# Editing a minibinder against a Chloroflexota ABM domain

The starting design was a 66-residue helical minibinder that laid its first helix across an ABM domain-containing protein from Chloroflexota. All structures and binding changes here are a computer model's predictions rather than observations.

Target: MSEPIIFITTSQIEAGALDKCKDAFFKSVEFLEANGPQLLAAVCVDENELRAHSIQVHQDSESILAHWQLSDPYMRDVMQYLTTTRVDFYGQPNESVMEGMRRLSSQGTVISVTPRLVGFIRLSDKQ

Starting binder: NPYESAIPKFLVMNAWGNYKIAARKHGGEELKQNFRRELEELLPIYEKKGYEQAIRAVKMVLEKLQ

Computed backbone of the complex, before any changes:
Amino acid sequence: MSEPIIFITTSQIEAGALDKCKDAFFKSVEFLEANGPQLLAAVCVDENELRAHSIQVHQDSESILAHWQLSDPYMRDVMQYLTTTRVDFYGQPNESVMEGMRRLSSQGTVISVTPRLVGFIRLSDKQ
Amino acid sequence: NPYESAIPKFLVMNAWGNYKIAARKHGGEELKQNFRRELEELLPIYEKKGYEQAIRAVKMVLEKLQ
């Protein structure tokens, strides 16, 4: 297995849209579990600050690109209710991933990359 | 180029989010019409390039700006 890449997308949820945003996230994550290439997807929400963190682990950069090409019908609904303020990568995304991220950076989204020093993934067998 | 279609969609949707934040602070018809014009200028570019997900996102946002 190549070295996994973790990315965390931080977003501000629109005031008054918390419940709709949560509903859209539930549907999107369910779709991604059934259809997406990532090893892990989790959404964490601070309801007081209206801040969401979408955490994904991918086996490589091609998995990230495949995720971006996936026609997730619920992601557009999610994006109606939030604005992404930063994307943090842990690992080493390839140039194709970084080219896409630089376009977001031109809009003011903060993009960071921190190369992996050490780590592991422990996966359980499915039942 | 597999990432091109998803990235323009993301850019459109994030621009819509930024517009809504700005409109809440400084709302007005001028801000709305300037944003509408930017999207209308992008649409033929995306249509020429075949960025189908981005095209749908632009059309959805333009509908919401009516």

Binder A6, I7, F10 and L11 covered a largely hydrophobic patch that included target W68, M79 and L104. Farther along, binder N14 hydrogen-bonded to target T84 and T109, and binder K20 paired with target E14. From helix 3, binder M60 rested on target R76. Each candidate was built on the working design, the best so far, and compared with it.

## A6Y

Binder A6, in helix 1, sat against target W68. Carrying A6Y, the binder was predicted to bind less well. No reliable pose emerged, perhaps because a tyrosine ring needs more room than the tryptophan leaves.

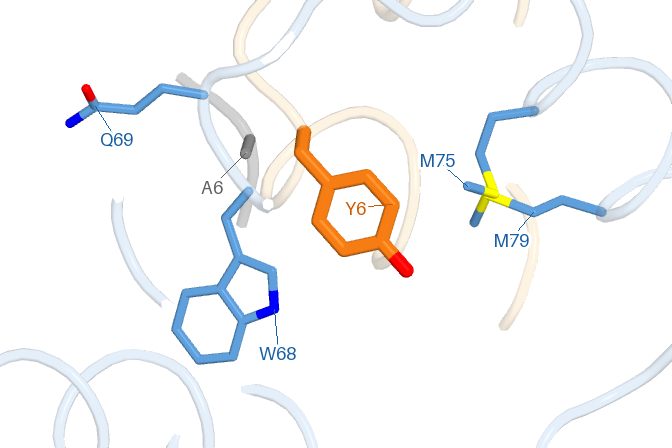
A6Y near target W68, Q69, M75 and M79, with the old side chain gray, the new one orange and target residues blue. Here and below, any dashes link polar atoms that lie close in one sampled model; the discussion ignores those that don't recur across predictions.

## A15S + N18V

In helix 1, binder A15 grazed target Q107, and binder N18 grazed target T83 and Q107. The pair left a weaker predicted binder. Its placement was uncertain, and such marginal contacts do not explain the loss.

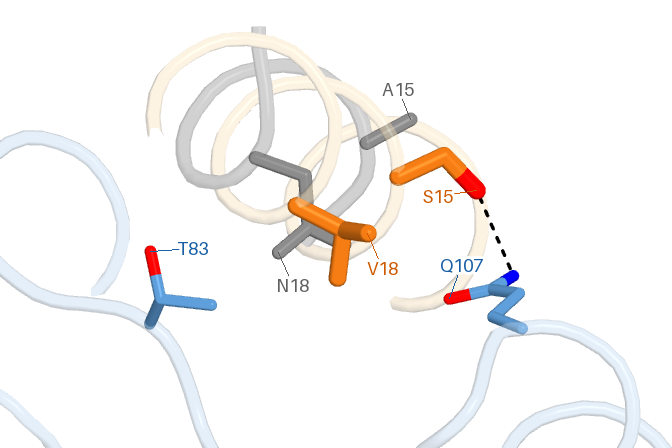
A15S and N18V beside target T83 and Q107.

## M13I + K20L + R24F + K64S

Binder M13 nestled against target R76, M79 and Q80, while binder K20 held target E14 and the Q80 backbone. Binder R24 had no lasting contact, and binder K64 skimmed target Q80. Introduced together, the edits produced a predicted loss in binding. The complex was poorly defined. Leucine cannot make lysine's salt bridge, but that is only one possible cause.

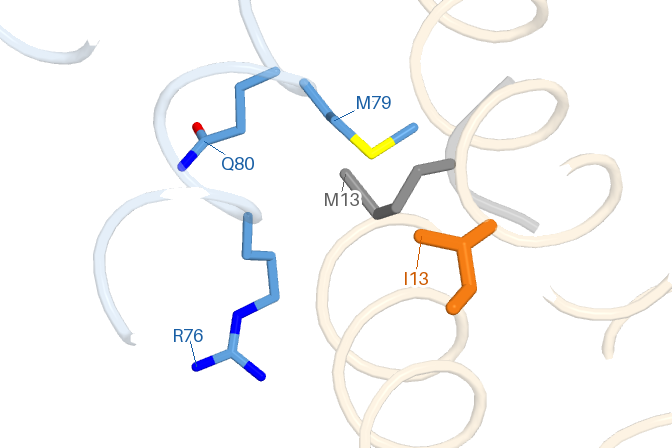
M13I, overlaid on the earlier pose, with target R76, M79 and Q80.

## M13L + N14F + A15L + R24M

These helix 1 edits replaced binder M13, which lay on target R76, M79 and Q80, and binder N14, which bonded to target T84 and T109, along with the peripheral A15 and R24. Modelled binding was impaired, and no dependable pose was found. Phenylalanine lacks the amide's hydrogen-bonding ability, which may have contributed.

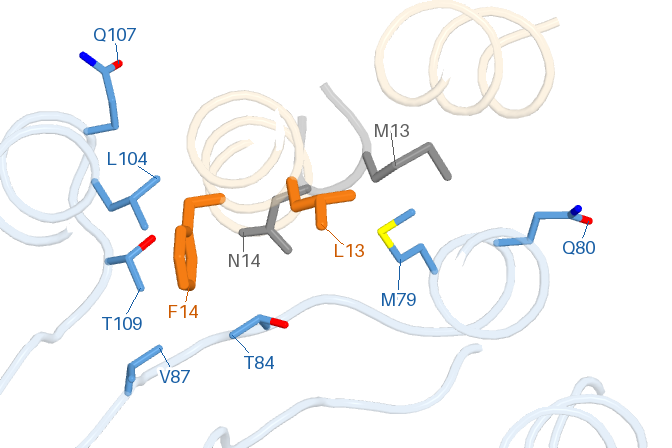
M13L and N14F among target M79, Q80, T84 and T109.

## N14Q + M60F

Binder N14 bonded to target T109 and the T84 backbone, and binder M60 leaned on target R76. The pair left a much stronger predicted binder and became the working design.

Binder Q14 kept those bonds, while F60 covered both target R76 and Q80. Binder K9 gained a salt bridge to target D72, and binder F10 traded target T84 for W68 and M75. An aromatic face plausibly suits the flat arginine and glutamine groups, though the two edits' contributions cannot be separated.

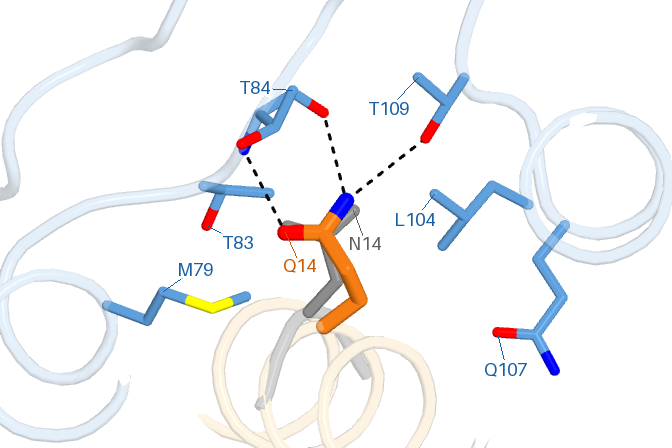
N14Q with target T83, T84, Q107 and T109.

## P2V + F10I

Binder P2, in the opening loop, brushed target Q69, while binder F10 sat among target W68, M75, M79 and L104. These edits produced a large predicted loss in binding, with no trustworthy pose. Isoleucine probably filled that hydrophobic hollow less fully than the ring, although P2V may share the blame.

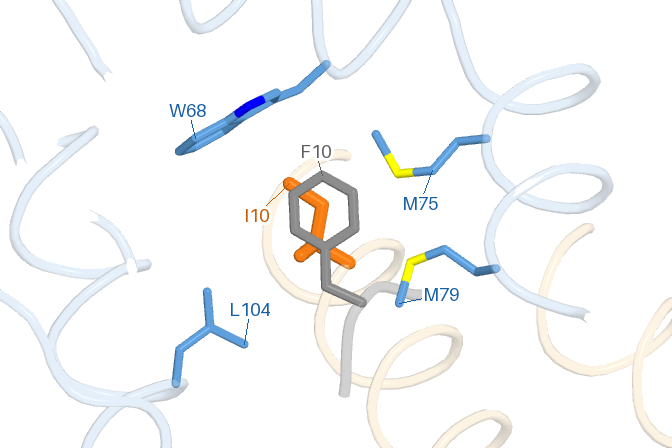
F10I among target W68, M75, M79 and L104.

## F60E

Binder F60 lay across target R76 and Q80. Carrying F60E, the binder was severely impaired in predicted binding and could not be placed with confidence. Glutamate might seem a natural partner for arginine, but this spot apparently valued a broad nonpolar surface over an opposite charge.

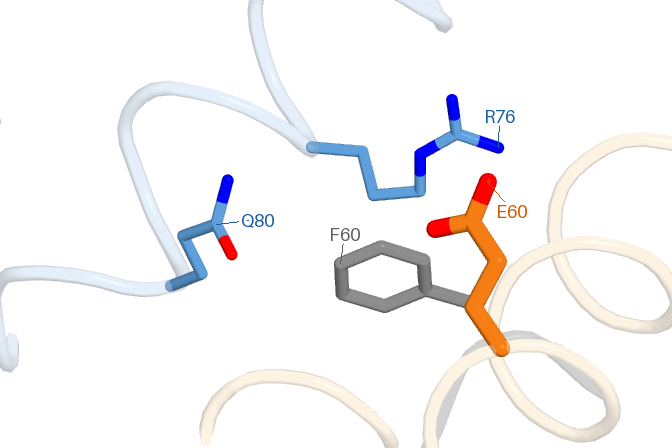
F60E, overlaid on the earlier pose, beside target R76 and Q80.

## I7M + F60A

Binder I7 fitted against target W68, G100 and R103, and binder F60 covered target R76 and Q80. The pair left a far weaker predicted binder, without a settled pose. Losing the ring could account for that, as with F60E, so methionine's effect at position 7 remained unclear.

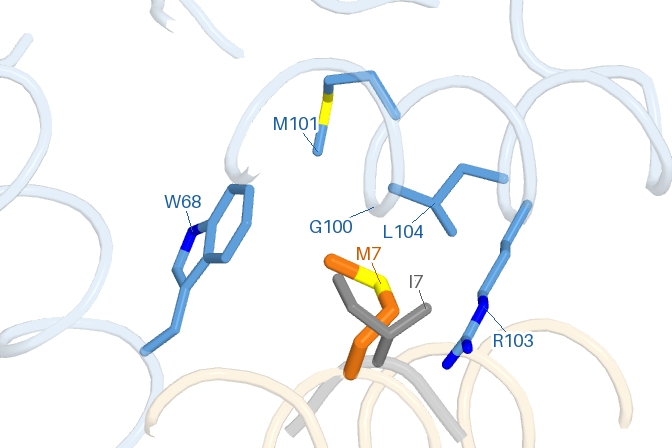
I7M near target W68, G100, R103 and L104.

## M13L

Binder M13, midway along helix 1, contacted target R76, M79 and Q80. Introduced alone, M13L produced a steep drop in computed binding. The pose was again unreliable. Together with the earlier candidates carrying isoleucine or leucine here, this suggested that the site needed methionine's slender, unbranched reach.

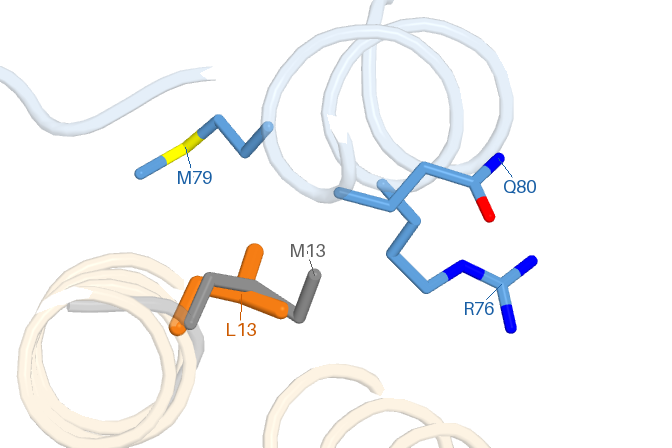
M13L against target R76, M79 and Q80.

## W16F

Binder W16, in helix 1, pressed on target Q80. Carrying W16F, the binder was greatly improved in predicted binding, and the edit was kept. Binder F16 only grazed that glutamine, so added contact cannot explain the gain. The smaller ring may have relieved crowding.

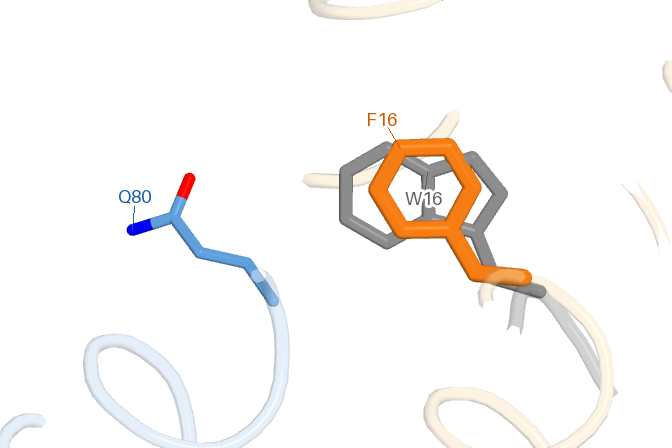
W16F beside target Q80.

## K20R

Binder K20 formed a salt bridge with target E14 and a hydrogen bond to the target's Q80 backbone. K20R left a much weaker predicted binder. Arginine kept the bridge and lay against target Q80, but its backbone bond moved to target L82. The bulkier tip may have fitted poorly despite its identical charge.

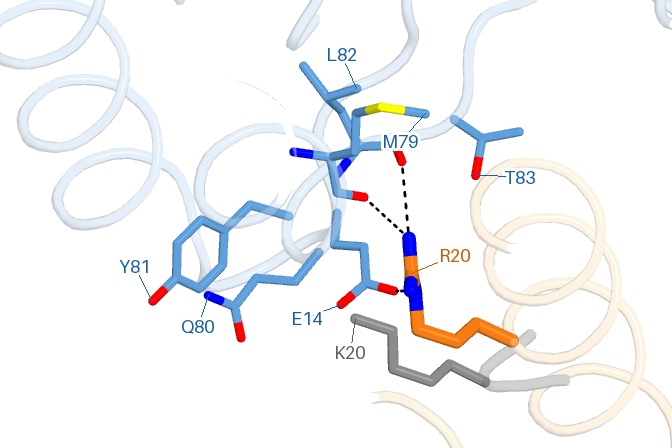
K20R with target E14, Q80 and L82.

## A6V + P8Q + K9M + L11V

In helix 1, binder A6 touched target W68, P8 skimmed target R103, K9 paired with target D72, and L11 rested on target L104 and Q107. Together the edits produced a predicted gain in binding, and all were carried forward.

Binder V6 stayed on target W68, and Q8 remained marginal. Binder M9 gave up the salt bridge to lie along target S71 and R76. Binder V11 left target L104 but contacted Q107, adding a backbone hydrogen bond. Elsewhere, binder N1, Q14 and I21 picked up target E99, Q107 and T83, respectively. Snugger packing or removing a helical proline could have helped, but no edit was isolated.

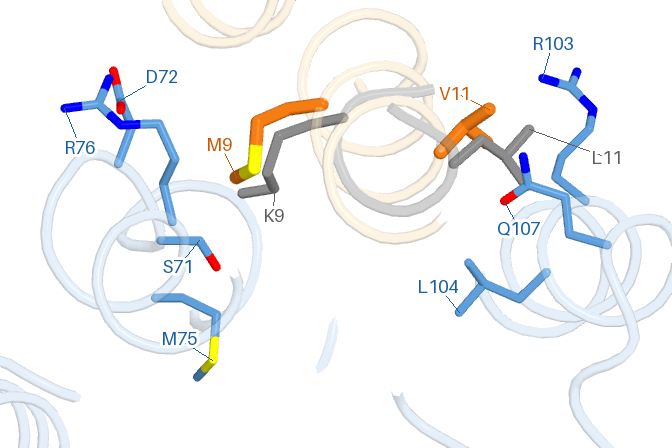
K9M and L11V with target S71, D72, R76, L104 and Q107.

## N1K + P2N + V11H + Q14N

Binder N1 and P2 hydrogen-bonded to target E99 and Q69, respectively. Binder V11 and Q14 both lay against target Q107, with Q14 also holding T84 and T109. With these edits, predicted binding was impaired.

Both loop bonds disappeared. Binder H11 added a bond to target Q107, while the shorter N14 kept its hydrogen bonds but lost its packing. The losses presumably outweighed the new bond.

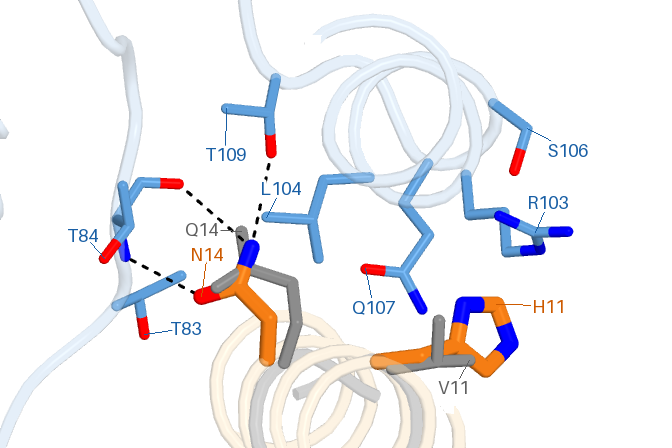
V11H and Q14N near target T84, Q107 and T109.

## K64Q

Binder K64, in helix 3, only brushed target Q80. K64Q left a roughly equal binder in the model and was not adopted. Glutamine made no persistent contact, and binder V11 lost its backbone bond to target Q107. Position 64 seemed too peripheral to matter much.

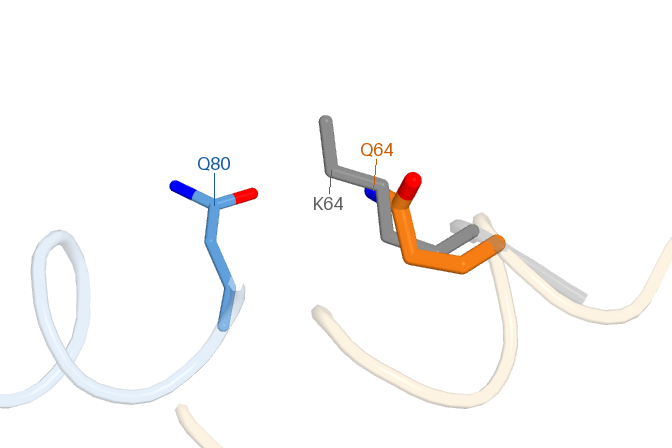
K64Q near target Q80.

## Q8S + N18F + R56Y + F60H

Binder Q8 grazed target R103, and binder N18 grazed target T83 and Q107. In helix 3, binder R56 paired with target D72 close to the like-charged R76, and binder F60 covered target R76 and Q80. The edits produced a large predicted loss.

Binder S8 bonded to target R103, F18 settled on target T83 and Q107, Y56 met target R76, and H60 bonded to target Q80. These additions apparently could not replace the salt bridge and phenylalanine packing.

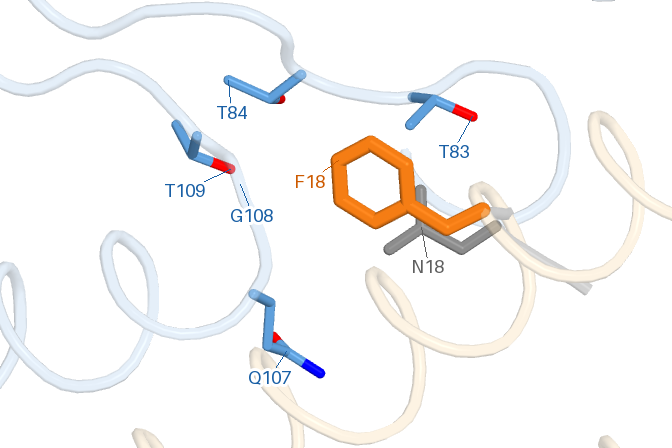
N18F beside target T83 and Q107.

## G17T

Binder G17, in helix 1, lay just within reach of target T83. Carrying G17T, the binder was expected to bind less well. Threonine touched target Q80 and L82 and bonded to T83 and the L82 backbone, while binder V11 gained target R103 but lost its bond to Q107. A side chain here may have nudged the helix out of position.

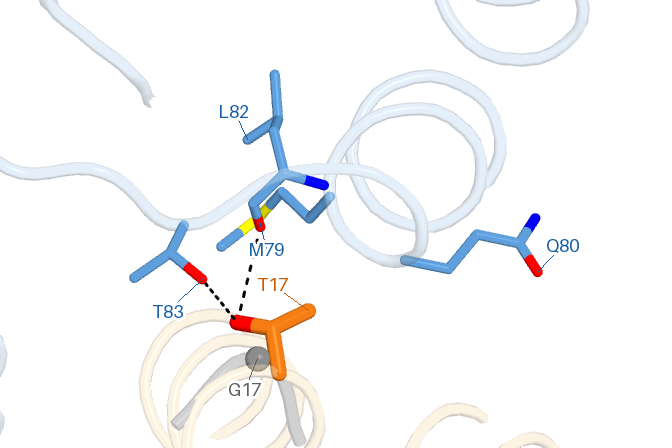
G17T among target Q80, L82 and T83.

## P2V + R24Y

Binder P2 had a backbone bond to target Q69, and binder R24 skimmed target E14 and A15. The pair left a far weaker predicted binder.

Binder V2 touched target Q69 without that bond, and Y24 found no stable partner. Binder Y3 gained target W68, S96 and G100, but binder N1 and V11 lost their hydrogen bonds. The N-terminus seemed to have shifted, though removing a positive charge near target E14 could also have hurt.

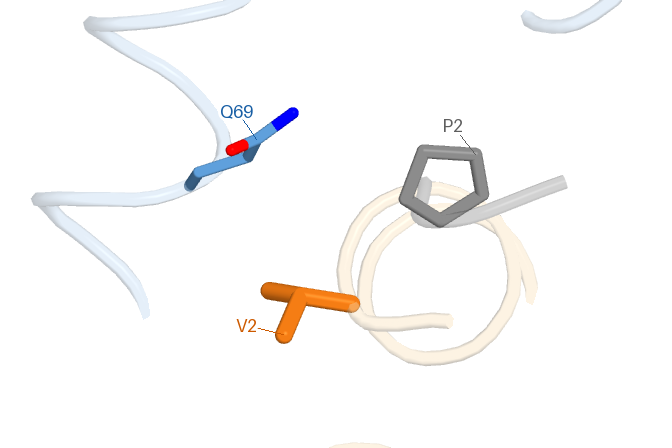
P2V beside target Q69, with the old binder overlaid on the new pose.

## I7N + G17N + N18Y + K64H

Binder I7 sat against target W68, G100 and R103. Binder G17, N18 and K64 made only glancing contacts around target T83, Q107 and Q80. The edits produced a loss in modelled binding.

Binder N7 retained only target G100. Binder N17 bonded to the target's M79 and L82 backbone, N17 and Y18 met target T83, and H64 stayed marginal. Lost hydrophobic cover on target W68 and crowding at binder position 17 were both plausible causes.

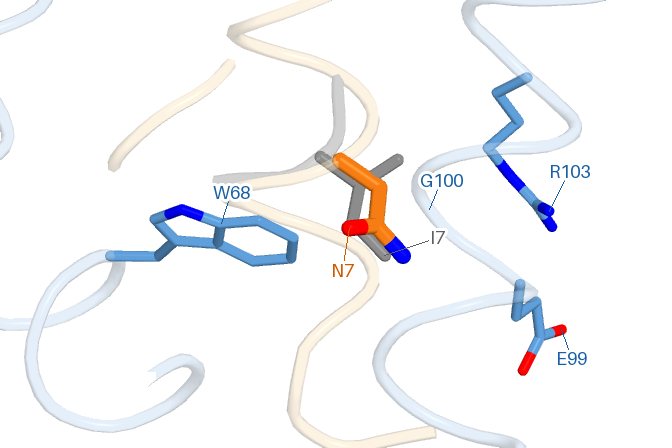
I7N near target W68, G100 and R103.

## What this target wants from a binder

The best design carried A6V + P8Q + K9M + L11V + N14Q + W16F + M60F. It had a confidently modelled interface and was predicted to bind far better than the start.

Final binder: NPYESVIQMFVVMQAFGNYKIAARKHGGEELKQNFRRELEELLPIYEKKGYEQAIRAVKFVLEKLQ

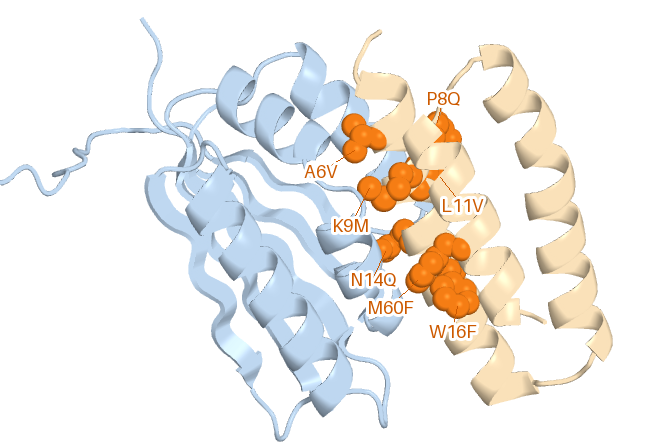
The final complex, with the target pale blue, the binder pale orange and side chains changed from the start as orange spheres.

The predictions favor well-fitted nonpolar side chains at the core: binder V6, I7 and F10 around target W68, unbranched M13 against target R76, M79 and Q80, and F60 over target R76 and Q80. Around these, they favor binder Q14 bonding to target T84 and T109, K20 pairing with target E14, and R56 pairing with target D72. They also favor phenylalanine over tryptophan at binder position 16 and glycine over threonine at 17.

The clearest things to avoid, by these predictions, are tyrosine at binder position 6, leucine at 13, arginine at 20 and glutamate at 60. Support for binder P2, V6, I7, F10, Q14 and R56 is less direct, since it came from combined edits. Extra contacts alone did not guarantee better predicted binding.